# Editing a nanobody against an actinomycete PIN domain protein

The target, a PIN domain-containing protein from Actinomycetes: MGDRRRGRRPDGRTGPAARRASRRSSATSALTLQRRLVLDAGALIDIETTPRGETFRSCVKAFDDGYRPYLPTVVLAHVYRDRARQHPLRMVRRLCTLLPFTEQTADDVGRLLARSRTSDVVDAAVIVAAIEHNAAVLTSDPKDLAKIVSAAEYPVRLLTV

The starting nanobody: EVQLVESGGGLVQPGGSLRLSCAASGFSIEFAILSWVRQAPGKGLEWIGRIKLSGTKDYNPSLKSLVTISRDNSKNTLYLQMNSLRAEDTATYYCARENYDNGSAFDIWGQGTTVTVSS

Co-folded model of the target and the binder:
């Protein structure tokens, strides 16, 4: 039964027809096709360890297309230590829309943790952000997020870095 | 099975009010972005508004003063309250779930409920 018919929002609320992923070589890099992104801790760690790698380039591409990646501030708190080697993180955070951990976020995260029977506040905040902003998650370990995504019962796309 | 089912449409006099319902099954509306969309006879789709996970609501500016979106998470149901209805509000009204951006805004549509505004 599932989907009946897909349609676009009226009057300019839809983006262009899906990026031309018709070329197979470009389609093999799902990271370059996703416009709205949320960064988890593993994505930030990858950017730190592989500067100018695929994860960083995906963030730059999203920014250039007018879709600043989302970075929950709780993720930043988890990873950032103001170290010299973290210069790539300072660069990428300037490209991002920072998402504060508000009272509303705390309520949403708490309900999701209860529903998933998990306790990782940072991971749940990433999934809440992905749903709220209709975004894919850049993650180094999608298995860590799978239980939370399953409990949300919403098709959150996880993109492995 | 993921479904959206609209109800509450019918015949209403100009100046009247109507509340439409959209019952969801197979997923929790609490963790979703849901929109109302309408289509007048012979016209294209017109987006009315949405409610996000946080409860934040966005409305089509041309309809903002006439409509209110709400939800009841315990009943897994989305609502559209319409006031001061006019003949041009005659349309089929749909609820739809947003998916993350894949070139299409919506992955699940309801079958629609028809509202007719006539004297």
């Amino acid at each position: 039964m599932g989907d009946r018919r897909r349609g676009r929002r009226p009057d300019g609320r839809t983006g262009p027809a899906a990026r031309r992923a018709s070329r197979r070589s470009s389609a093999t890099s799902a990271l370059t096709l996703q416009r709205r992104l949320v960064l988890d801790a593993g994505a930030l760690i990858d950017i730190e360890t592989t500067p100018r790698g695929e994860t960083f380039r995906s963030c730059v591409k999203a920014f250039d297309d007018g879709y600043r990646p989302y970075l929950p501030t709780v993720v930043l708190a988890h990873v950032y230590r103001d170290r010299a080697r973290q210069h790539p993180l300072r660069m990428v955070r300037r490209l991002c829309t920072l998402l504060p951990f508000t009272e509303q976020t705390a309520d949403d995260v708490g309900r999701l943790l209860a529903r998933s029977r998990t306790s990782d506040v940072v991971d749940a905040a990433v999934i809440v952000a992905a749903i709220e902003h209709n975004a894919a998650v850049l993650t180094s370990d999608p298995k860590d997020l799978a239980k939370i995504v399953s409990a949300a019962e919403y098709p959150v796309r996880l993109l492995t870095v | 099975e993921v479904q959206l089912v609209e109800s509450g449409g019918g015949l209403v006099q100009p100046g009247g009010s109507l509340r439409l319902s959209c019952a969801a099954s197979g997923f929790s509306i609490e963790f979703a972005i849901l929109s109302w969309v309408r289509q007048a006879p012979g016209k294209g789709l017109e987006w009315i508004g949405r409610i996000k996970l946080s409860g934040t609501k966005d409305y089509n500016p041309s309809l903002k003063s006439l409509v209110t979106i709400s939800r009841d998470n315990s009943k897994n149901t989305l609502y559209l309250q319409m006031n001061s209805l006019r003949a041009e509000d005659t349309a089929t009204y749909y609820c739809a779930r947003e998916n993350y951006d894949n070139g299409s805004a919506f992955d699940i549509w309801g079958q629609g409920t028809t509202v007719t505004v006539s004297s």

In the starting model, the binder's CDR1 loop lies against target Arg111, Leu112 and Arg115. CDR2 meets the target around Glu132, and CDR3 reaches target Asn134, Tyr154 and Pro155. Numbering is sequential along each chain and follows no antibody scheme.

All structures and outcomes here are predictions, with no affinity measurements behind them. Each round edits the incumbent, the best binder so far, and is judged against it.

## 1. Gly103 to Trp

Changing Gly103 to Trp in CDR3 has a negative predicted effect. The glycine makes no lasting target contact, and the variant cannot be placed reliably. The loop may need glycine's flexibility or small size.

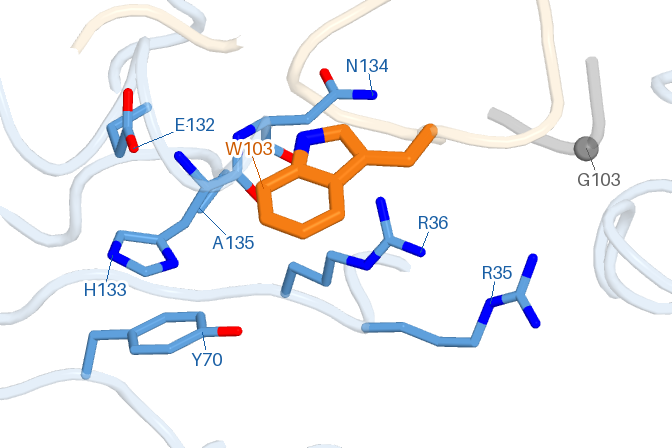
Gly103 to Trp, with the old residue gray, the new one orange, and target residues including Arg35, His133 and Asn134 blue. These views use one predicted model apiece and draw its polar contacts as dashes; the text goes by what most predictions agree on, which may be fewer bonds.

## 2. Glu98 to Asp

For Glu98 to Asp in CDR3, the predicted effect is strongly negative. Glu98 hydrogen-bonds through its backbone to target Tyr154, while the variant's pose is uncertain. Aspartate offers the same backbone and charge, so that contact does not explain the loss.

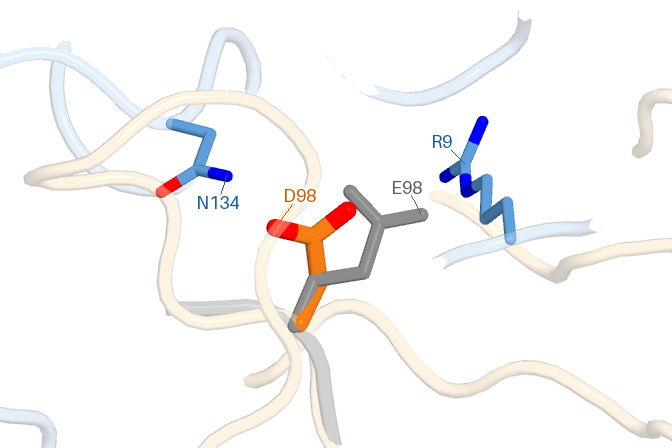
Glu98 to Asp, with target Arg9 and Asn134.

## 3. Glu30 to Asp and Ala105 to Tyr

Together, Glu30 to Asp in CDR1 and Ala105 to Tyr in CDR3 have a positive predicted effect, and both enter the incumbent. The shorter acid keeps the salt bridge to target Arg111. Tyr105 rests against target Arg20, where alanine had no stable partner.

The pose shifts: binder Tyr100 gains hydrogen bonds to the backbone of target Arg35 and Arg36, while binder Arg97 leaves target Pro155. Either edit could be responsible.

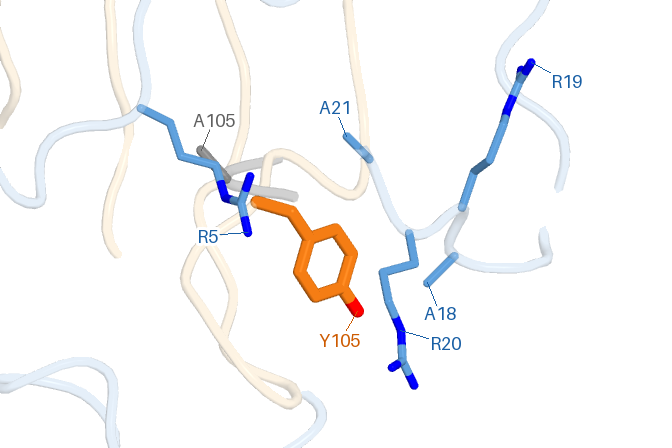
Ala105 to Tyr, with target Arg19, Arg20 and Ala21.

## 4. Ser54 to Lys

The predicted effect of Ser54 to Lys in CDR2 is strongly negative. Serine hydrogen-bonds to target Glu132 through both backbone and hydroxyl, and no dependable pose emerges with lysine. Although its charge complements glutamate, lysine is probably too long to reproduce this close fit.

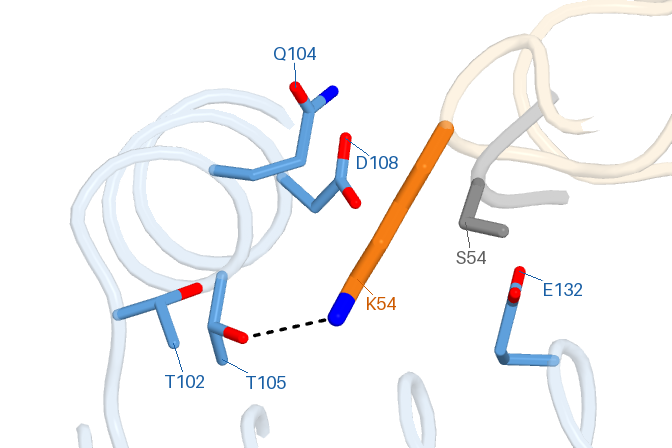
Ser54 to Lys, with target Gln104, Asp108 and Glu132.

## 5. Gly26 to Lys and Asp30 to Tyr

Pairing Gly26 to Lys with Asp30 to Tyr in CDR1 gives a large negative predicted effect. Gly26 only grazes target Glu153, whereas Asp30 forms a salt bridge with target Arg111. Losing the acid is a plausible cause, but the new pose is unreliable and the edits cannot be separated.

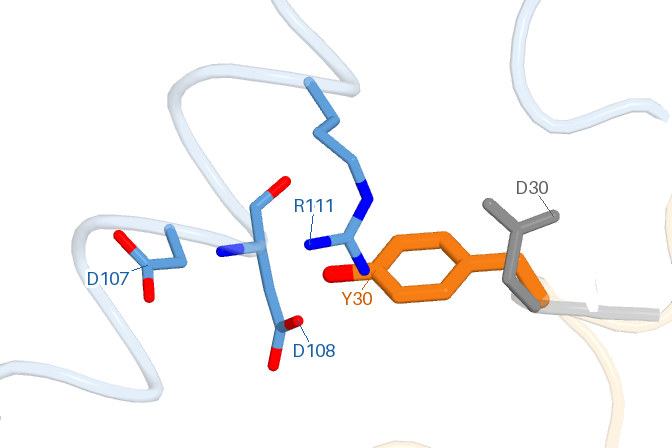
Asp30 to Tyr, with target Asp107, Asp108 and Arg111.

## 6. Phe106 to Leu

Phe106 to Leu in CDR3 is strongly negative in its predicted effect. Neither residue holds a contact with the target, yet the pose moves and binder Asp30 loses its salt bridge to target Arg111. Phenylalanine may support the loop's shape from within the binder.

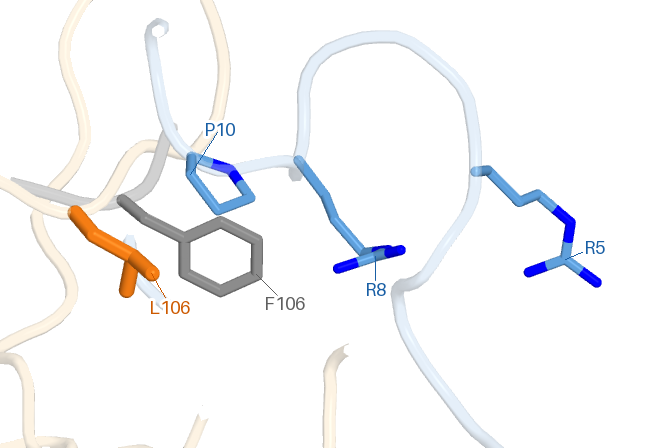
Phe106 to Leu, with target Arg5, Arg8 and Pro10.

## 7. Asn99 to Ser and Tyr100 to Phe

With Asn99 to Ser and Tyr100 to Phe in CDR3, the predicted effect is strongly negative. Asn99 lies against target Tyr154 and hydrogen-bonds to the backbone of target Pro155. Tyr100 bonds to the backbone of target Arg35 and Arg36. Shortening one side chain and removing the other's hydroxyl could disrupt these bonds, though the variant's placement is too uncertain to tell.

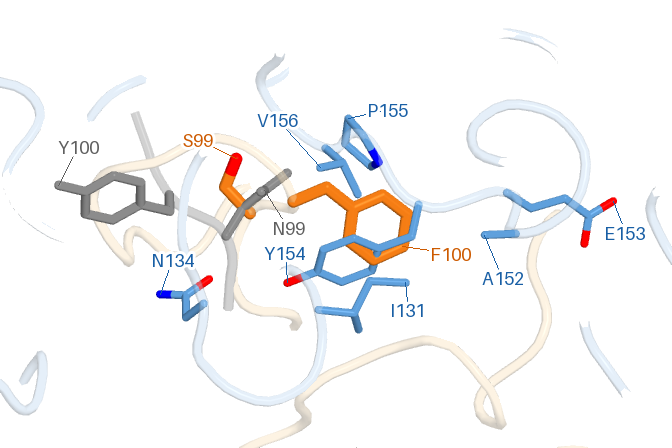
Asn99 to Ser and Tyr100 to Phe, with target Asn134, Tyr154 and Pro155.

## 8. Phe31 to His

A large negative predicted effect follows from Phe31 to His in CDR1. The phenyl ring nestles against target Arg111, Leu112 and Arg115, and the histidine variant finds no convincing pose. Leucine and the hydrocarbon stems of arginines offer a greasy surface, which probably suits a smaller, polar ring less well.

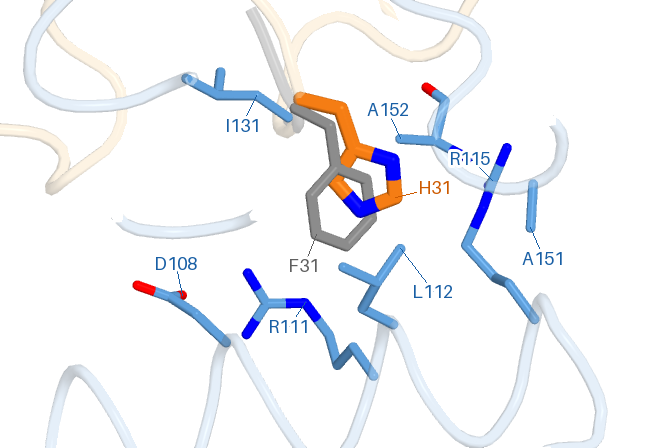
Phe31 to His, with target Arg111, Leu112 and Arg115.

## 9. Ala32 to Phe

Ala32 to Phe in CDR1 has a negative predicted effect. Alanine sits against target Tyr154. The variant docks differently, with phenylalanine merely brushing target Met91, which suggests that the original arrangement lacks room for a ring.

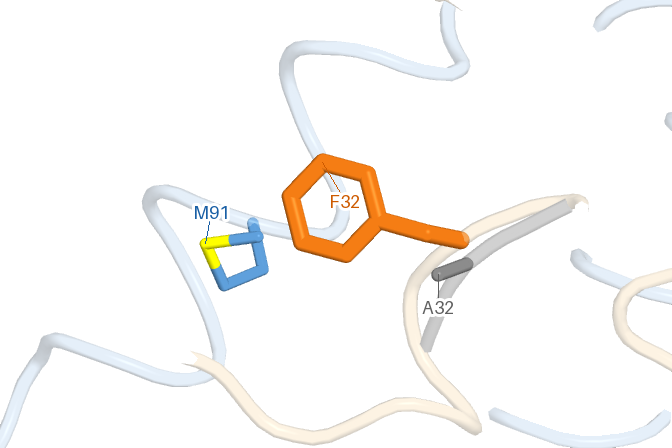
Ala32 to Phe, with target Met91.

## 10. Asn99 to Phe

The predicted effect of Asn99 to Phe is positive, and this variant becomes the incumbent. Asparagine's hydrogen bonds to target Asn134 and Pro155 and its contact with target Tyr154 give way, in a shifted pose, to a ring resting on Pro155. Aromatic rings pair well with proline, and this nonpolar contact may outweigh the lost bonds.

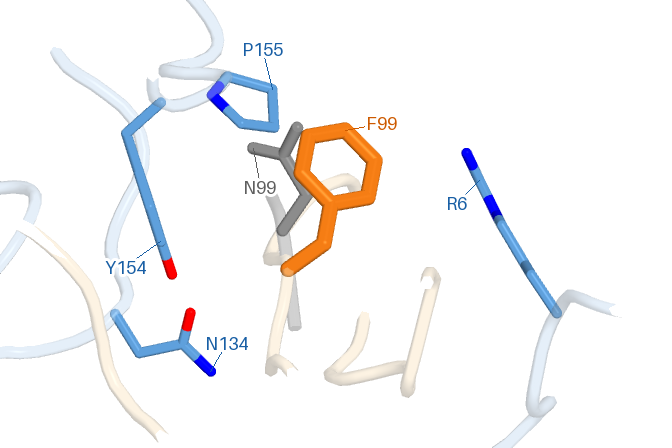
Asn99 to Phe, with target Asn134, Tyr154 and Pro155.

## 11. Ser104 to Tyr

For Ser104 to Tyr in CDR3, the predicted effect is about neutral, so serine stays. Its hydrogen bond to target Asn134 is replaced by glancing contact with target Arg6 and Gly7. As the pose shifts, binder Ala32 and Ile33 also lose their contacts with target Tyr154 and Asn134, respectively. The contacts do not explain why this costs so little.

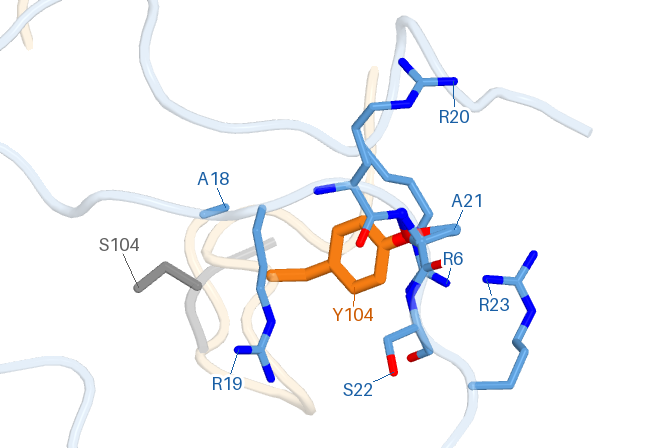
Ser104 to Tyr, with target Arg6 and Ala18 through Arg23.

## 12. Asn102 to Met

Asn102 to Met in CDR3 is roughly neutral in predicted effect and is not kept. Methionine preserves the contact with target Leu33 and the backbone hydrogen bond to target Gln34, and extends to target Arg24. In the adjusted pose, binder Arg50 gains a salt bridge to target Asp3 but also nears the positive target Arg5, so gains and penalties may cancel.

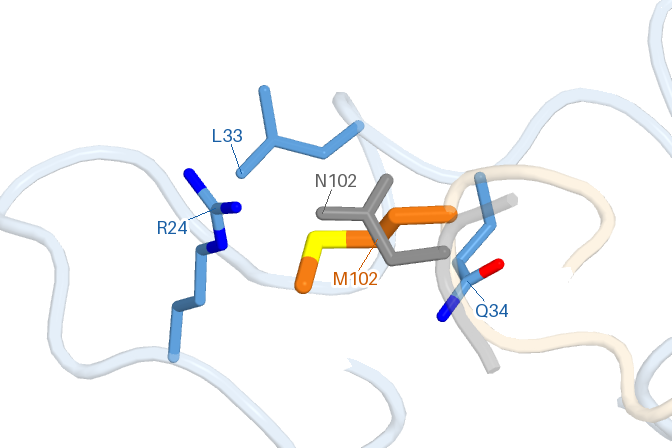
Asn102 to Met, with target Arg24, Leu33 and Gln34.

## 13. Tyr100 to Arg and Ser104 to Asp

Combining Tyr100 to Arg with Ser104 to Asp produces a negative predicted effect. Arginine gives up tyrosine's hydrogen bonds and brings a positive charge close to target Arg36. Aspartate loses serine's bond to target Asn134 and only skims target Ala18. Charge repulsion may contribute, although neither edit is tested alone.

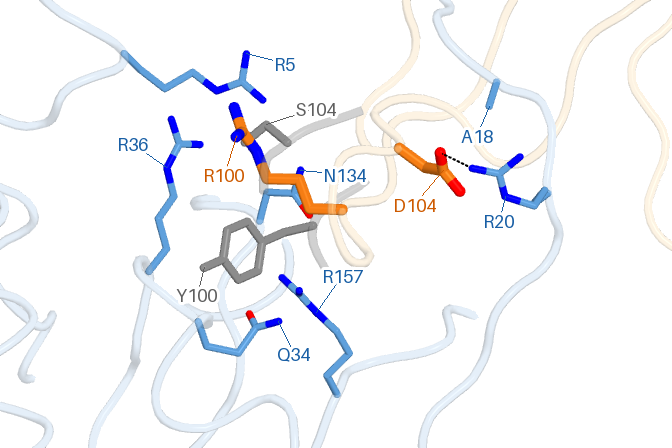
Tyr100 to Arg and Ser104 to Asp, with target Ala18, Arg36 and Asn134.

## 14. Tyr100 to Glu

Tyr100 to Glu has a positive predicted effect and joins the incumbent. Of tyrosine's contacts, glutamate keeps only the backbone hydrogen bond to target Asn134. The binder shifts, losing hydrogen bonds to target Gln34, while its Phe99 gains contact with target Tyr154 and Arg157.

Better seating of that ring may explain the gain. An acid may also suit this arginine-rich surface, consistent with round 13, though Glu100 forms no modelled salt bridge.

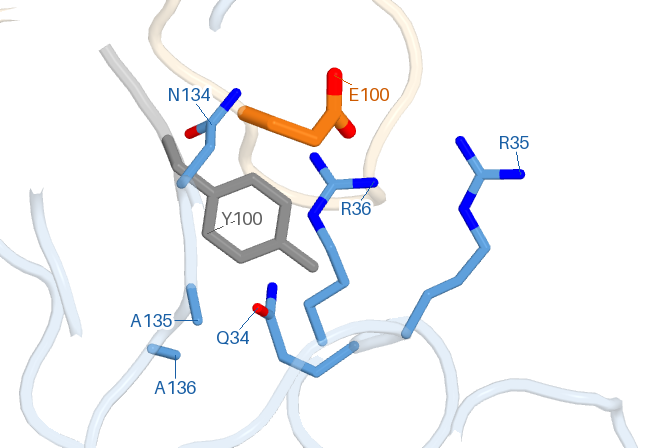
Tyr100 to Glu, with target Arg35, Arg36 and Asn134.

## 15. Ala32 to Asp

The predicted effect of Ala32 to Asp is strongly negative. In the incumbent, alanine lightly touches target Ile131 and Tyr154, and with aspartate the pose is unresolved. A charge beside these largely nonpolar residues is probably costly. Together with round 9, this suggests a need for a small, uncharged side chain.

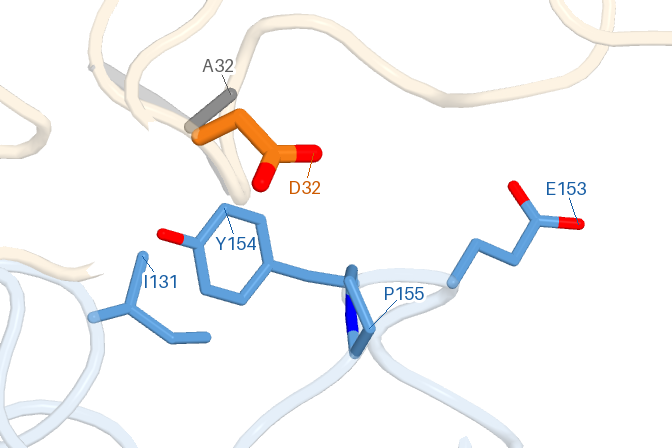
Ala32 to Asp, with target Ile131, Glu153 and Tyr154.

## 16. Phe99 to Val and Tyr105 to Asp

Phe99 to Val and Tyr105 to Asp together have a large negative predicted effect. Valine still meets target Tyr154 and Pro155 and adds a backbone hydrogen bond to target Asn134, but loses target Arg157. Position 105 makes only faint contacts before and after. In the shifted pose, binder Leu53 no longer packs against target Glu132. The missing ring at 99, the new charge at 105, or both could be at fault.

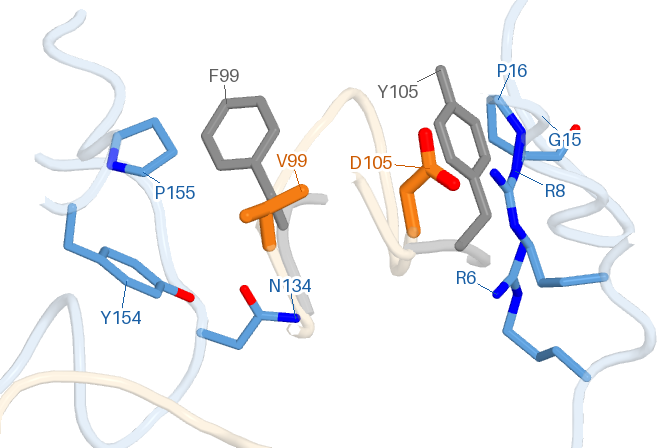
Phe99 to Val and Tyr105 to Asp, with target Arg6, Tyr154 and Pro155.

## 17. Tyr105 to Ala

Changing Tyr105 to Ala has an essentially neutral predicted effect, and the incumbent keeps tyrosine. Marginal contact with target Arg8 and Arg19 becomes marginal contact with target Arg5, while binder Trp47 settles against target Arg4 and Arg5. The ring at 105 appears dispensable at this stage, although it may have mattered in round 3.

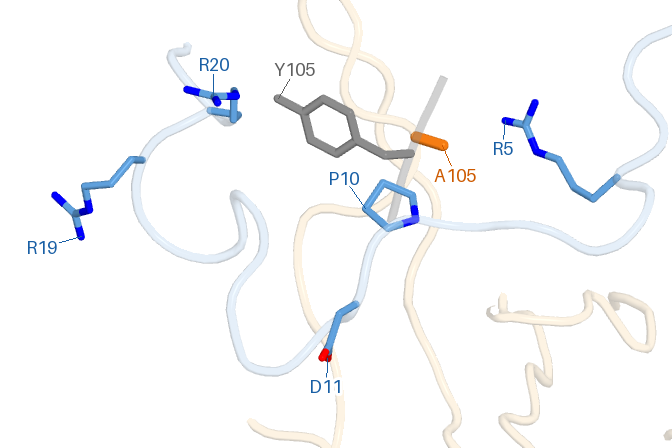
Tyr105 to Ala, with target Arg5, Arg19 and Arg20.

## The final design

The best design is the incumbent from round 14. It carries Glu30 to Asp, Asn99 to Phe, Tyr100 to Glu and Ala105 to Tyr. Their combined predicted effect relative to the start is strongly positive, and the interface is modelled with confidence.

The final sequence: EVQLVESGGGLVQPGGSLRLSCAASGFSIDFAILSWVRQAPGKGLEWIGRIKLSGTKDYNPSLKSLVTISRDNSKNTLYLQMNSLRAEDTATYYCAREFEDNGSYFDIWGQGTTVTVSS

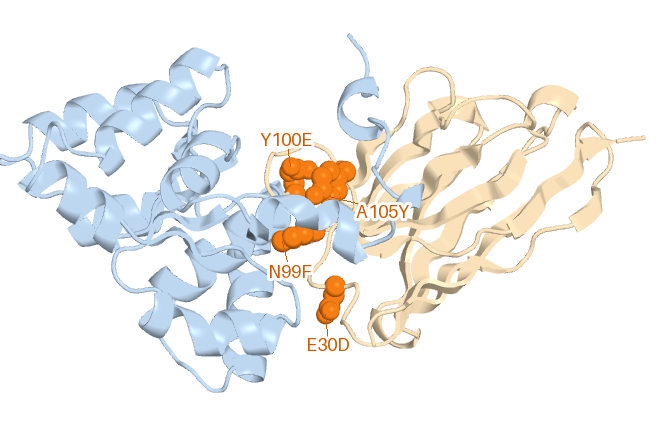
The final complex, with the target pale blue, the binder pale orange and the side chains that differ from the start as orange spheres.

## What this target wants from a binder

In CDR1, the predictions favor an acid at 30, which in the final model pairs with target Arg111 and Arg115. They also favor phenylalanine at 31, against those arginines and target Leu112 and Ile131, and a small, uncharged residue at 32.

In CDR2, they favor serine at 54 for hydrogen bonding to target Glu132. The neighboring binder Leu53 covers target Val128 and Ile131, though no alternative is tested there.

In CDR3, they favor phenylalanine at 99, against target Tyr154, Pro155 and Arg157. Glutamates at 98 and 100 flank it, their backbones bonding to target Tyr154 and Asn134, and binder Asp101 pairs with target Arg157. Binder positions 102, 104 and 105 each tolerate a substitution without clear gain.

The predictions argue against bulk or negative charge at 32, histidine at 31, lysine at 54, a shorter acid at 98 and, less certainly, positive charge at 100. They also favor keeping binder Gly103 and Phe106, which appear to matter even without a lasting contact with the target.